How can a small protein cover a surface that is part oily and part charged? This site on interleukin-23 subunit alpha, from colubroid snakes, sets leucine and isoleucine side chains among glutamines, lysines, arginines and aspartates. A binder has to bury the former without leaving the latter short of partners.

Target sequence: MMLHTGHPLQSSLLYLLLLFAASRGMRLPLETDIDWQGCKTASQEILKHLQKLKVTKVEKPLNISLPRRIECNDHCDPDSLGKNSTLCLMKIRWGLHRYQELLTQYAKSDTTTGLRTAMTNLLQLLRKDESSSPAKPIQEWEKSHVVDVILQRLQLFAILMARVFSHCAALNRM

Starting design, a two-helix minibinder of 63 residues: SEKLKELLEDYKFISKLSIEILEKMIENSDDEEEIKEIKDFKKYYKKIIKKMEKKIEEAIKNE

In silico complex, binder last:
């Protein structure tokens, strides 16, 4: 049933993506494969770590690509999740992986160790195990601003993510 | 029915923690546009939470 993007004309790209995913144990998100309760619990741990962190004022102009915010139209609302959670979960997996990369590359410290560990645990439940891409170099004077921007955006993302997993865990029990 | 009550309590816990984080983000910002953005997100978030809590509560009553 599920739709194939560019079904006959994109076979070579899709084939390569499927081979890569199979070789890494990675797969597209499927509702039946996800430990919803585990993901809910892991997302709660992420929020607890974020609650403890002090994040200061964020200055907007940065030269680093951050994950796009998940917005109302990204199929993460309760009604969309009840119909099909695949698109929302793909955006969540990609965003979570990207924030973990950014924290590891730019904000690796004793202060973020608990947060980074909790994010890795959740990524393992989502079967996302890819290596990080190298981050672009930044100047030393930019580092404190980069960390604050990353953490501020991650806070909004994690709030939405935790709600999605709580919602999906509730639906799975029903 | 006890599983649904547990789910409702879990949902309330996550919501409380999330709202506390949003309130701290507002308190720590002095950028008017950023504050408005986070307040809009909080308003939207509260709508979704209330809707889902209501659905769970109705499911508990109908058991």
């Amino acid at each position: 049933m599920m739709l194939h993007t560019g079904h006959p004309l994109q076979s070579s790209l899709l084939y390569l993506l499927l081979l890569f995913a199979a070789s890494r144990g990675m797969r597209l998100p499927l509702e039946t494969d996800i430990d919803w309760q585990g993901c809910k619990t892991a997302s709660q741990e992420i929020l607890k770590h974020l609650q403890k962190l002090k994040v200061t004022k964020v200055e907007k102009p940065l030269n680093i690509s951050l994950p796009r915010r998940i917005e109302c139209n990204d199929h993460c609302d309760p009604d969309s999740l009840g119909k099909n959670s695949t698109l929302c979960l793909m955006k969540i997996r990609w965003g979570l992986h990207r924030y973990q990369e950014l924290l590891t590359q730019y904000a690796k410290s004793d202060t973020t160790t608990g947060l980074r560990t909790a994010m890795t645990n959740l990524l393992q439940l989502l079967r996302k195990d890819e290596s990080s891409s190298p981050a672009k170099p930044i100047q030393e004077w930019e580092k404190s601003h980069v960390v604050d921007v990353i953490l501020q955006r991650l806070q909004l993302f994690a709030i939405l993510m935790a709600r999605v997993f709580s919602h999906c865990a509730a639906l799975n029990r029903m | 029915s006890e599983k649904l009550k547990e789910l409702l309590e879990d949902y309330k816990f996550i919501s409380k923690l999330s709202i506390e984080i949003l309130e701290k983000m507002i308190e720590n910002s002095d950028d008017e546009e950023e504050i408005k953005e986070i307040k809009d997100f909080k308003k939207y978030y509260k709508k979704i939470i209330k809707k889902m809590e209501k659905k769970i509560e109705e499911a508990i009553k109908n058991e």

All structures and outcomes here are computed, not measured. Each round edits the running best, which begins as the starting design.

## Round 1

Would Glu20Met with Ile38Asn help or hurt the interaction with the target?

Prediction: Hurt, badly. Glu20, on the binder's first helix, hydrogen-bonds to target Gln51, while Ile38, on the second, only grazes target Gln152. The variant has no reliable placement. Losing the polar bond may contribute, but the two edits cannot be separated.

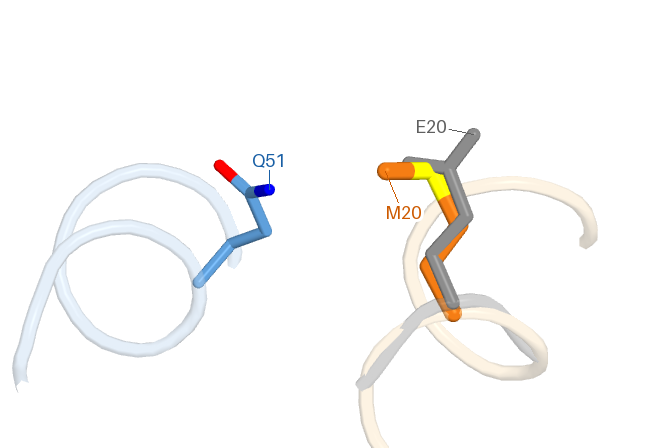
Glu20Met beside target Gln51, with the old side chain gray, the new one orange and the target blue. These views use one predicted model apiece and draw its polar contacts as dashes; the text goes by what most predictions agree on, which may be fewer bonds.

## Round 2

Does the Ile48Gln and Ile49Leu variant enhance binding?

Prediction: No, it reduces binding. On the second helix, Gln48 rests against target Pro78 and Arg163 as isoleucine does, while Leu49 loses a faint contact with that arginine. A polar amide may cover this patch less well than a hydrocarbon.

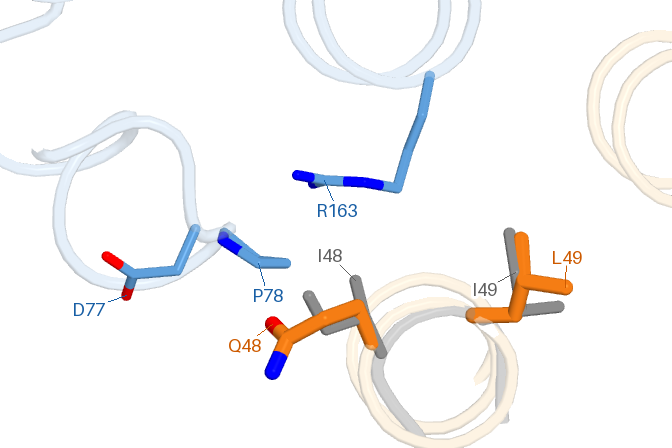
Ile48Gln and Ile49Leu near target Asp77, Pro78 and Arg163.

## Round 3

Do Ser18Asp and Glu34Tyr make this a better binder?

Prediction: No, a far worse one. Binder Ser18 lies against target Ile159, and binder Glu34 hydrogen-bonds to target Gln152. No dependable complex emerges after the edits. Pressing a charged aspartate against isoleucine is one plausible cost.

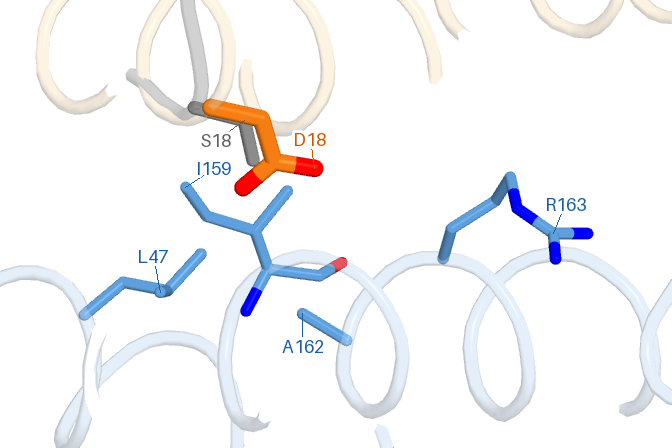
Ser18Asp, overlaid on the earlier pose, near target Leu47, Ile159 and Arg163.

## Round 4

Is the Leu7Phe and Leu17Phe variant better, worse or the same as the running best?

Prediction: Far worse. On the first helix, Leu7 meets target Ala170 and Arg173, and Leu17 nestles among target Leu47, Lys48 and Gln51. The variant's position is uncertain. Both edits stay hydrophobic, which suggests a problem of size or shape.

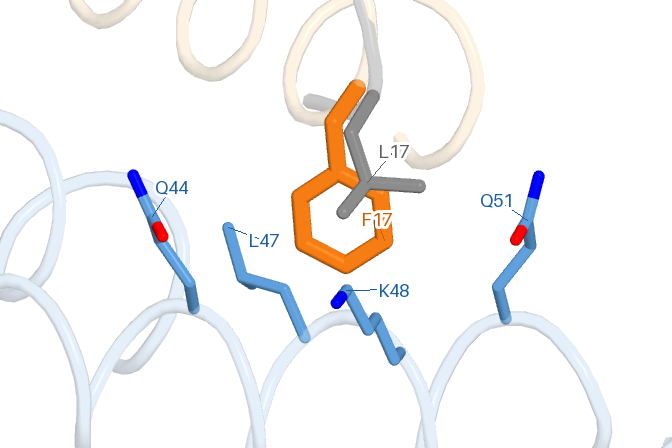
Leu17Phe, overlaid on the earlier pose, near target Leu47, Lys48 and Gln51.

## Round 5

Would Glu37Asp with Tyr45Trp help or hurt?

Prediction: Hurt. On the second helix, Asp37 keeps the salt bridge to target Arg69, and Trp45 adds target Leu160 to the tyrosine's partners, Ile159 and Arg163. However, binder Leu7 loses target Arg173, and binder Ile21 loses target Leu47. The larger ring may be shifting the rest of the interface.

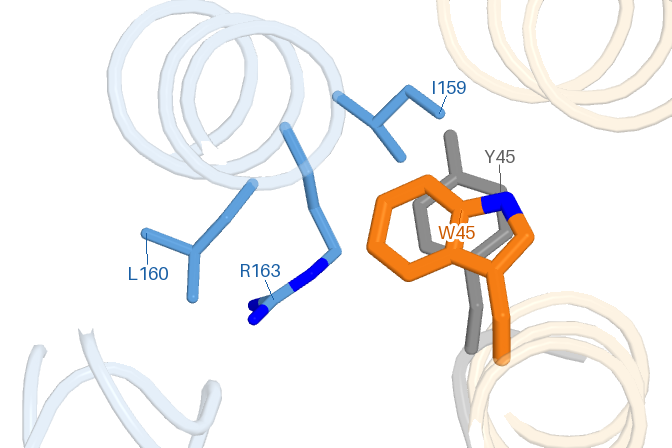
Tyr45Trp beside target Ile159, Leu160 and Arg163.

## Round 6

Does the Lys46Glu and Met52Gln variant enhance binding?

Prediction: Yes, it enhances binding. On the second helix, Met52 leans on target His167, whereas Gln52 lies against target Pro78. Position 46 makes no lasting contact before or after. These contacts do not clearly explain the gain. Both edits are carried forward in the running best.

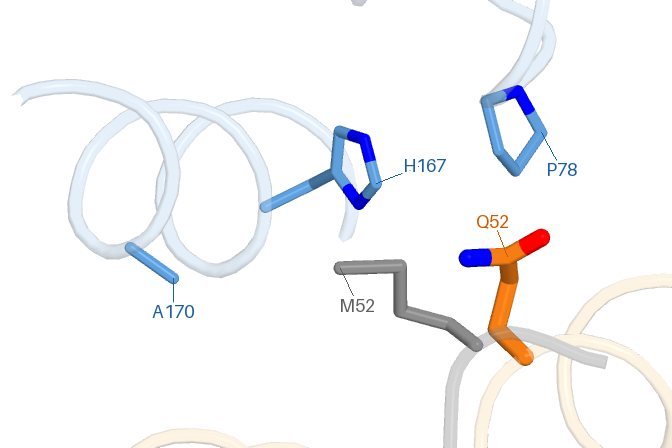
Met52Gln near target Pro78, His167 and Ala170.

## Round 7

Do Tyr45Val and Lys55Met make this a better binder?

Prediction: Yes, they do. Val45 keeps target Ile159 and exchanges target Arg163 for Leu160. Met55 trades a salt bridge with target Asp79 for packing against target Pro78 and His167.

Elsewhere, binder Ser15 gains a hydrogen bond to target Arg163, and binder Phe41 and Tyr44 reach target Arg69 and Glu71, respectively. Binder Asp10 stops packing against target Lys40 but keeps their salt bridge. The smaller valine may let its neighbors settle closer, though neither edit is tested alone. Both are carried forward.

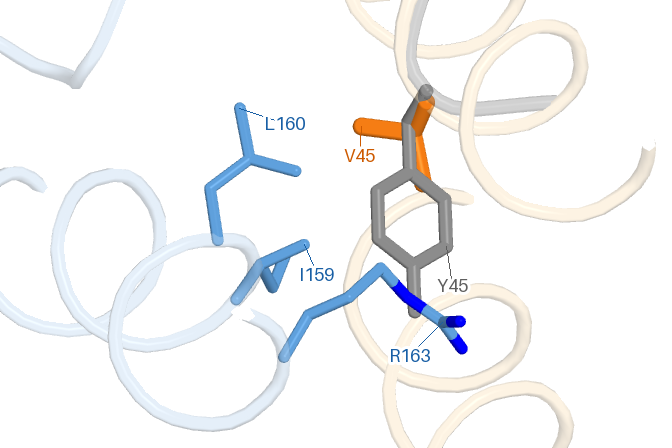
Tyr45Val beside target Ile159, Leu160 and Arg163.

## Round 8

Is the Asp10Val and Glu37Asp variant better, worse or the same as the running best?

Prediction: Much worse. Binder Asp10 pairs with target Lys40, while binder Glu37 now only brushes target Arg69. The variant cannot be placed reliably. Valine cannot form a salt bridge, making position 10 the likelier cause.

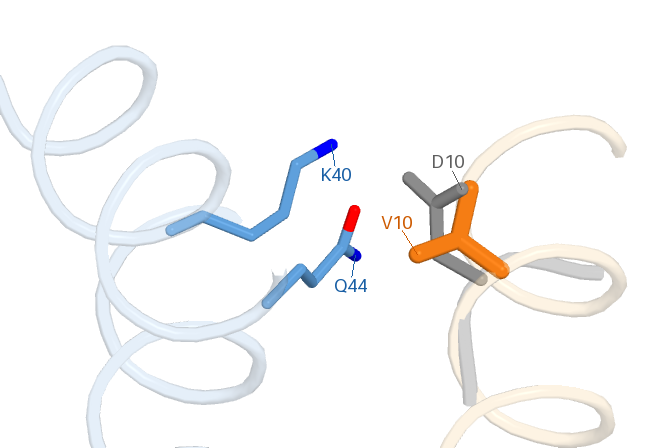
Asp10Val, overlaid on the earlier pose, near target Lys40 and Gln44.

## Round 9

Would Leu22Tyr with Glu34His help or hurt?

Prediction: Hurt, greatly. Tyr22 still touches target Ile159, and His34 keeps the hydrogen bond to target Gln152 while adding target Val58. Other contacts shuffle: binder Leu4 gains target Met174, for example, while binder Ile14, Tyr44 and Ile48 lose target Arg163, Leu160 and Asp77, respectively. The local contacts do not explain so large a drop.

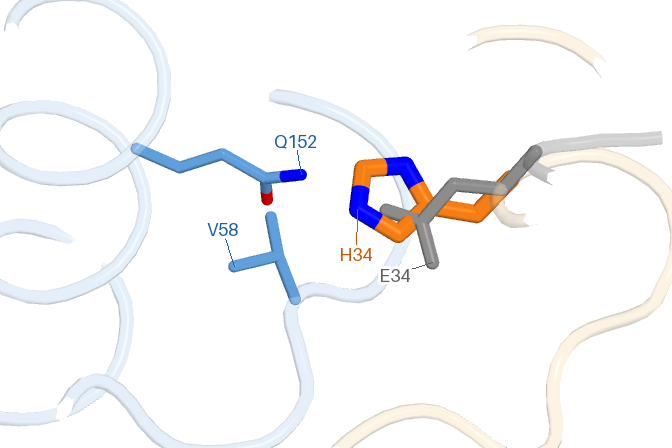
Glu34His beside target Val58 and Gln152.

## Round 10

Does the Tyr11Pro and Phe41Val variant enhance binding?

Prediction: No, it sharply reduces binding. Binder Tyr11 lies against target Ser166 and hydrogen-bonds to target His167, while binder Phe41 covers target Arg69, Leu156 and Leu160. The variant finds no convincing fit. Both rings are gone, and proline may also disrupt the first helix.

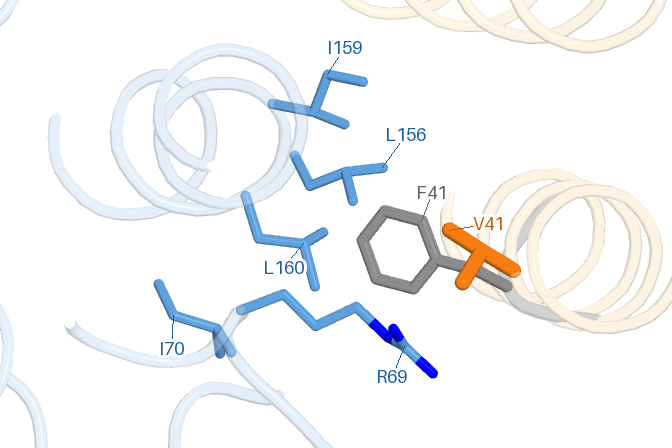
Phe41Val, overlaid on the earlier pose, near target Arg69, Leu156 and Leu160.

## Round 11

Do Asp10Met and Phe41Tyr make this a better binder?

Prediction: No, a much worse one. Methionine removes the charge that pairs with target Lys40, and tyrosine adds a hydroxyl to a ring facing target Leu156 and Leu160. Either could explain why no dependable complex emerges.

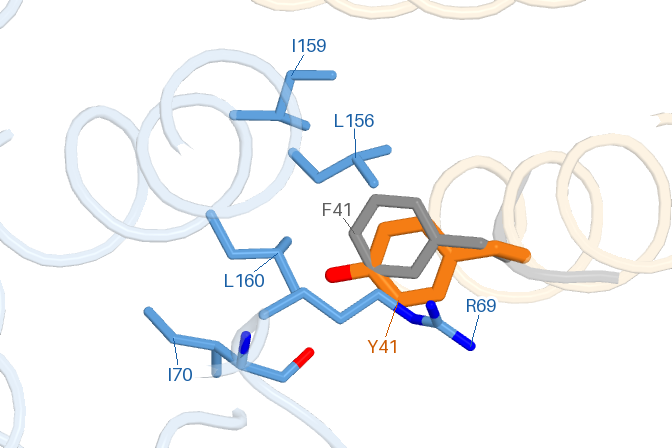
Phe41Tyr, overlaid on the earlier pose, near target Arg69, Leu156 and Leu160.

## Round 12

Is the Asp10Tyr and Lys24His variant better, worse or the same as the running best?

Prediction: Far worse. The edits replace the first helix's partners for target Lys40 and the backbone of target Gln51, and the placement becomes uncertain. Three uncharged replacements for Asp10 now fare poorly, suggesting that its charge matters, although each comes with a second edit.

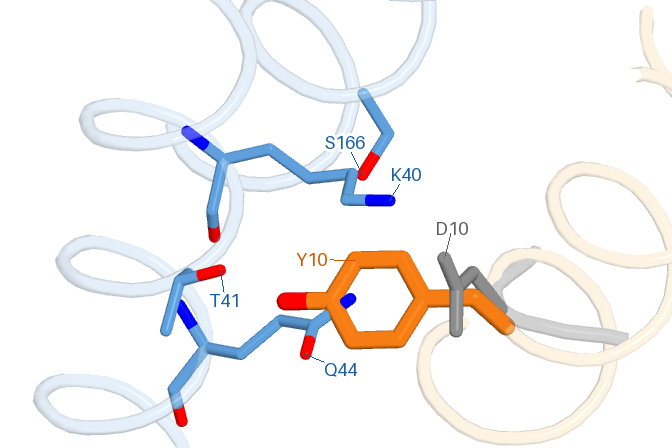
Asp10Tyr, overlaid on the earlier pose, near target Lys40 and Gln44.

## Round 13

Would Ile14Tyr with Gln52His help or hurt?

Prediction: Hurt, severely. Binder Ile14 fits among target Gln44, Leu47 and Arg163. In the running best, Gln52 touches target Pro78 and also hydrogen-bonds to target Arg163 and His167. The variant has no trustworthy placement. Tyrosine may crowd its site, and histidine may not reproduce the amide's bonds.

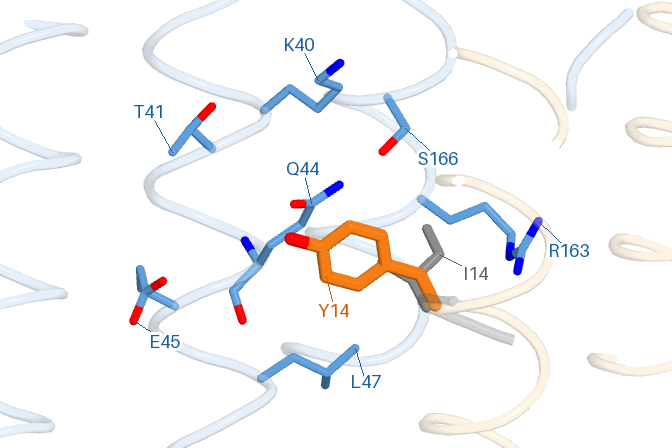
Ile14Tyr, overlaid on the earlier pose, near target Gln44, Leu47 and Arg163.

## Round 14

Does the Leu22Tyr and Ile49Phe variant enhance binding?

Prediction: No, it reduces binding. Tyr22 keeps target Ile159 and adds Leu156, while Phe49 keeps target Arg163 and adds Pro78. Despite some further gains along the first helix, binder Ser15 loses its hydrogen bond to target Arg163, and binder Tyr44 and Val45 lose target Leu160 and Ile159, respectively. The added bulk may displace more useful contacts.

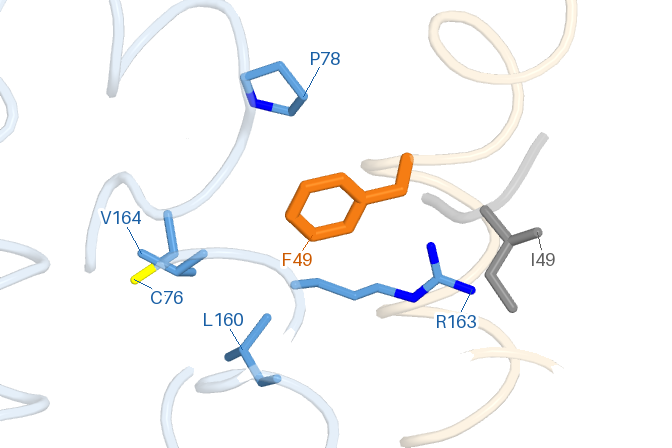
Ile49Phe near target Pro78 and Arg163, with the old binder overlaid on the new pose.

## Round 15

Do Lys3Gln and Leu17Lys make this a better binder?

Prediction: No, a far worse one. Gln3 loses a glancing contact with target Arg173. The binder docks differently, with position 17 leaving target Leu47, Lys48 and Gln51 for Met90. A positive charge probably sits poorly beside the original site's leucine and lysine.

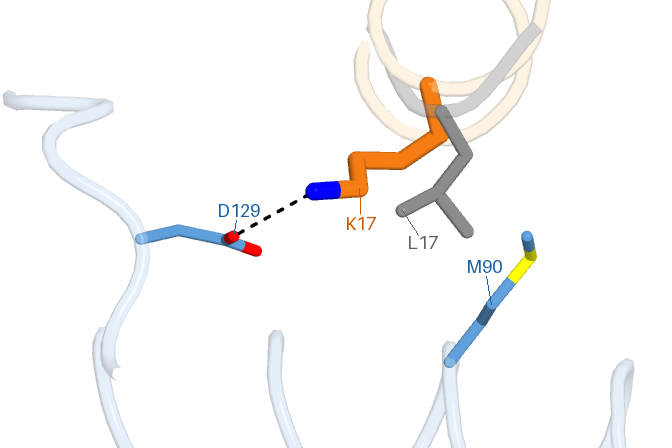
Leu17Lys near target Met90 and Asp129, with the old binder overlaid on the new pose.

## Round 16

Is the Leu17Glu and Ser18Thr variant better, worse or the same as the running best?

Prediction: Much worse. The binder relocates, and Glu17 forms salt bridges with target Arg93 and Lys128, rests on target Trp94 and hydrogen-bonds to target His97. Thr18 leaves target Ile159 and skims the target's own Leu13 and Leu17. The original site seems to suit a negative charge no better than a positive one.

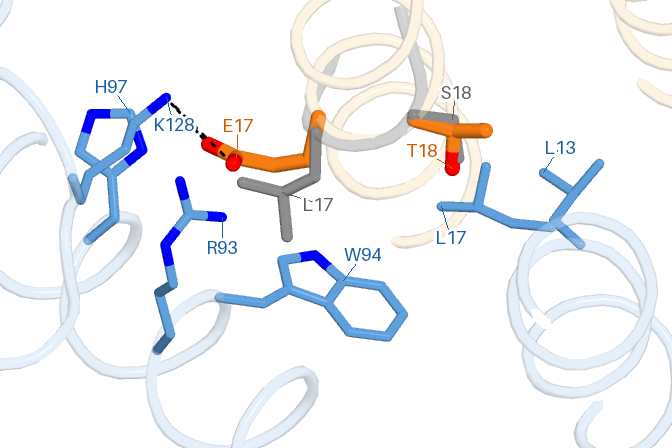
Leu17Glu and Ser18Thr near target Arg93, Trp94, His97 and Lys128, with the old binder overlaid on the new pose.

## Round 17

Would Ile14Phe with Leu17Gln help or hurt?

Prediction: Hurt, badly. Binder Ile14 and Leu17 both press against target Leu47, and the variant finds no reliable fit. One edit adds bulk and the other polarity, so either may spoil this shared patch.

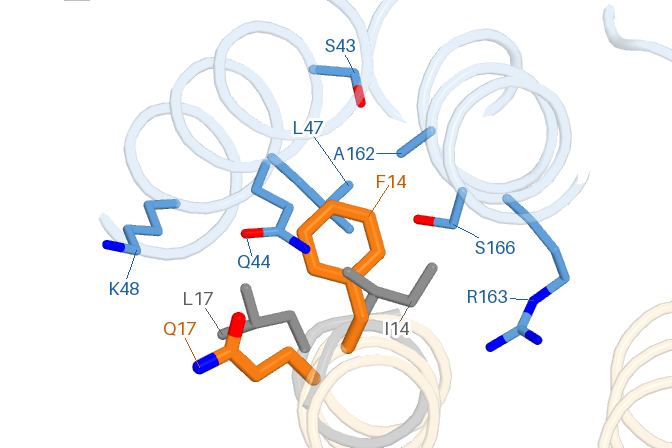
Ile14Phe and Leu17Gln, overlaid on the earlier pose, near target Gln44, Leu47 and Lys48.

## Round 18

Does the Ser18Ala and Gln52Phe variant enhance binding?

Prediction: No, it greatly reduces binding. Alanine removes a hydroxyl beside target Ile159, and phenylalanine cannot make glutamine's hydrogen bonds to target Arg163 and His167. Those bonds seem the greater loss, but there is no dependable complex to inspect.

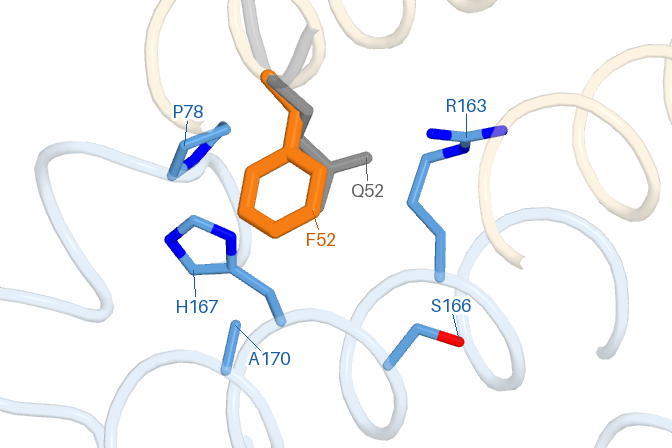
Gln52Phe, overlaid on the earlier pose, near target Pro78, Arg163 and His167.

## Round 19

Do Leu4Met and Leu17Arg make this a better binder?

Prediction: No, a much worse one. Binder Leu4 has no lasting target contact, whereas Leu17 covers target Leu47, Lys48 and Gln51. The variant's position is unresolved. A long, charged arginine probably fits poorly here, consistent with every other replacement of this leucine.

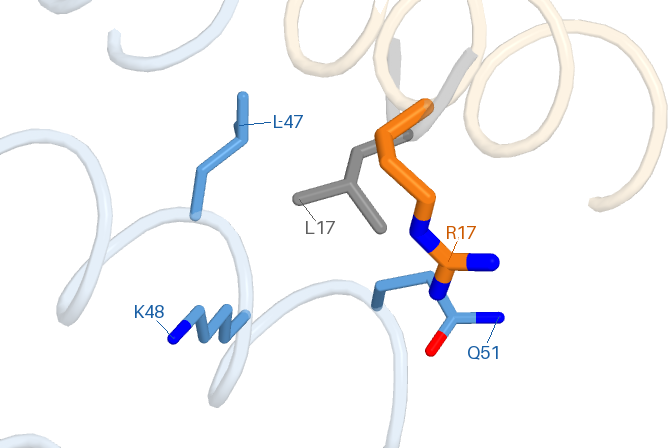
Leu17Arg, overlaid on the earlier pose, near target Leu47, Lys48 and Gln51.

## What this target wants

The overall best comes from round 7. It carries Tyr45Val, Lys46Glu, Met52Gln and Lys55Met, and is predicted to bind far better than the start, with a confidently modelled interface.

Final sequence: SEKLKELLEDYKFISKLSIEILEKMIENSDDEEEIKEIKDFKKYVEKIIKKQEKMIEEAIKNE

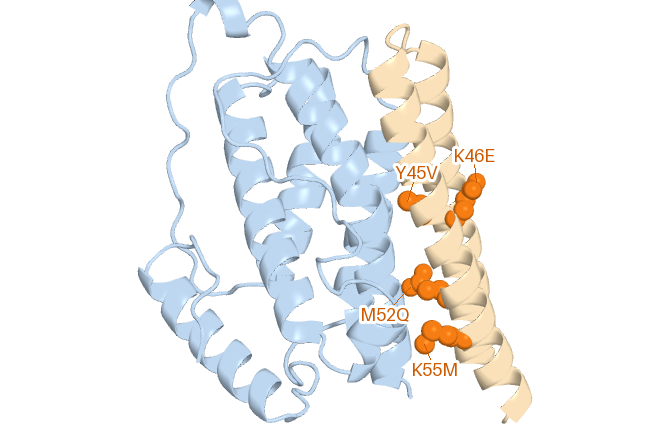
The final complex, with the target pale blue, the binder pale orange and the changed side chains as orange spheres.

Because the edits come in pairs, preferences at single positions are inferences. On the binder's first helix, the predictions favor medium-sized aliphatic side chains at 14 and 17 against target Leu47, and a small serine at 18. Binder Ile21, Leu22 and Met25 cover the patch around target Leu156 and Ile159. Polar contacts support this core: Asp10 pairs with target Lys40, Tyr11 with target His167, Ser15 with target Arg163, and Glu20 and Lys24 with target Gln51.

On the second helix, the predictions favor phenylalanine at 41 and a compact valine at 45 against target Leu160. Around target Pro78 they favor isoleucine at 48, methionine at 55 and a glutamine at 52 that can hydrogen-bond to target Arg163 and His167.

They disfavor charge or polarity at binder position 17, aromatic rings at 14, 17, 22 or 52, proline at 11, and loss of the acid at 10. Extra contacts from larger side chains bring no predicted benefit here when they come at the expense of the existing fit.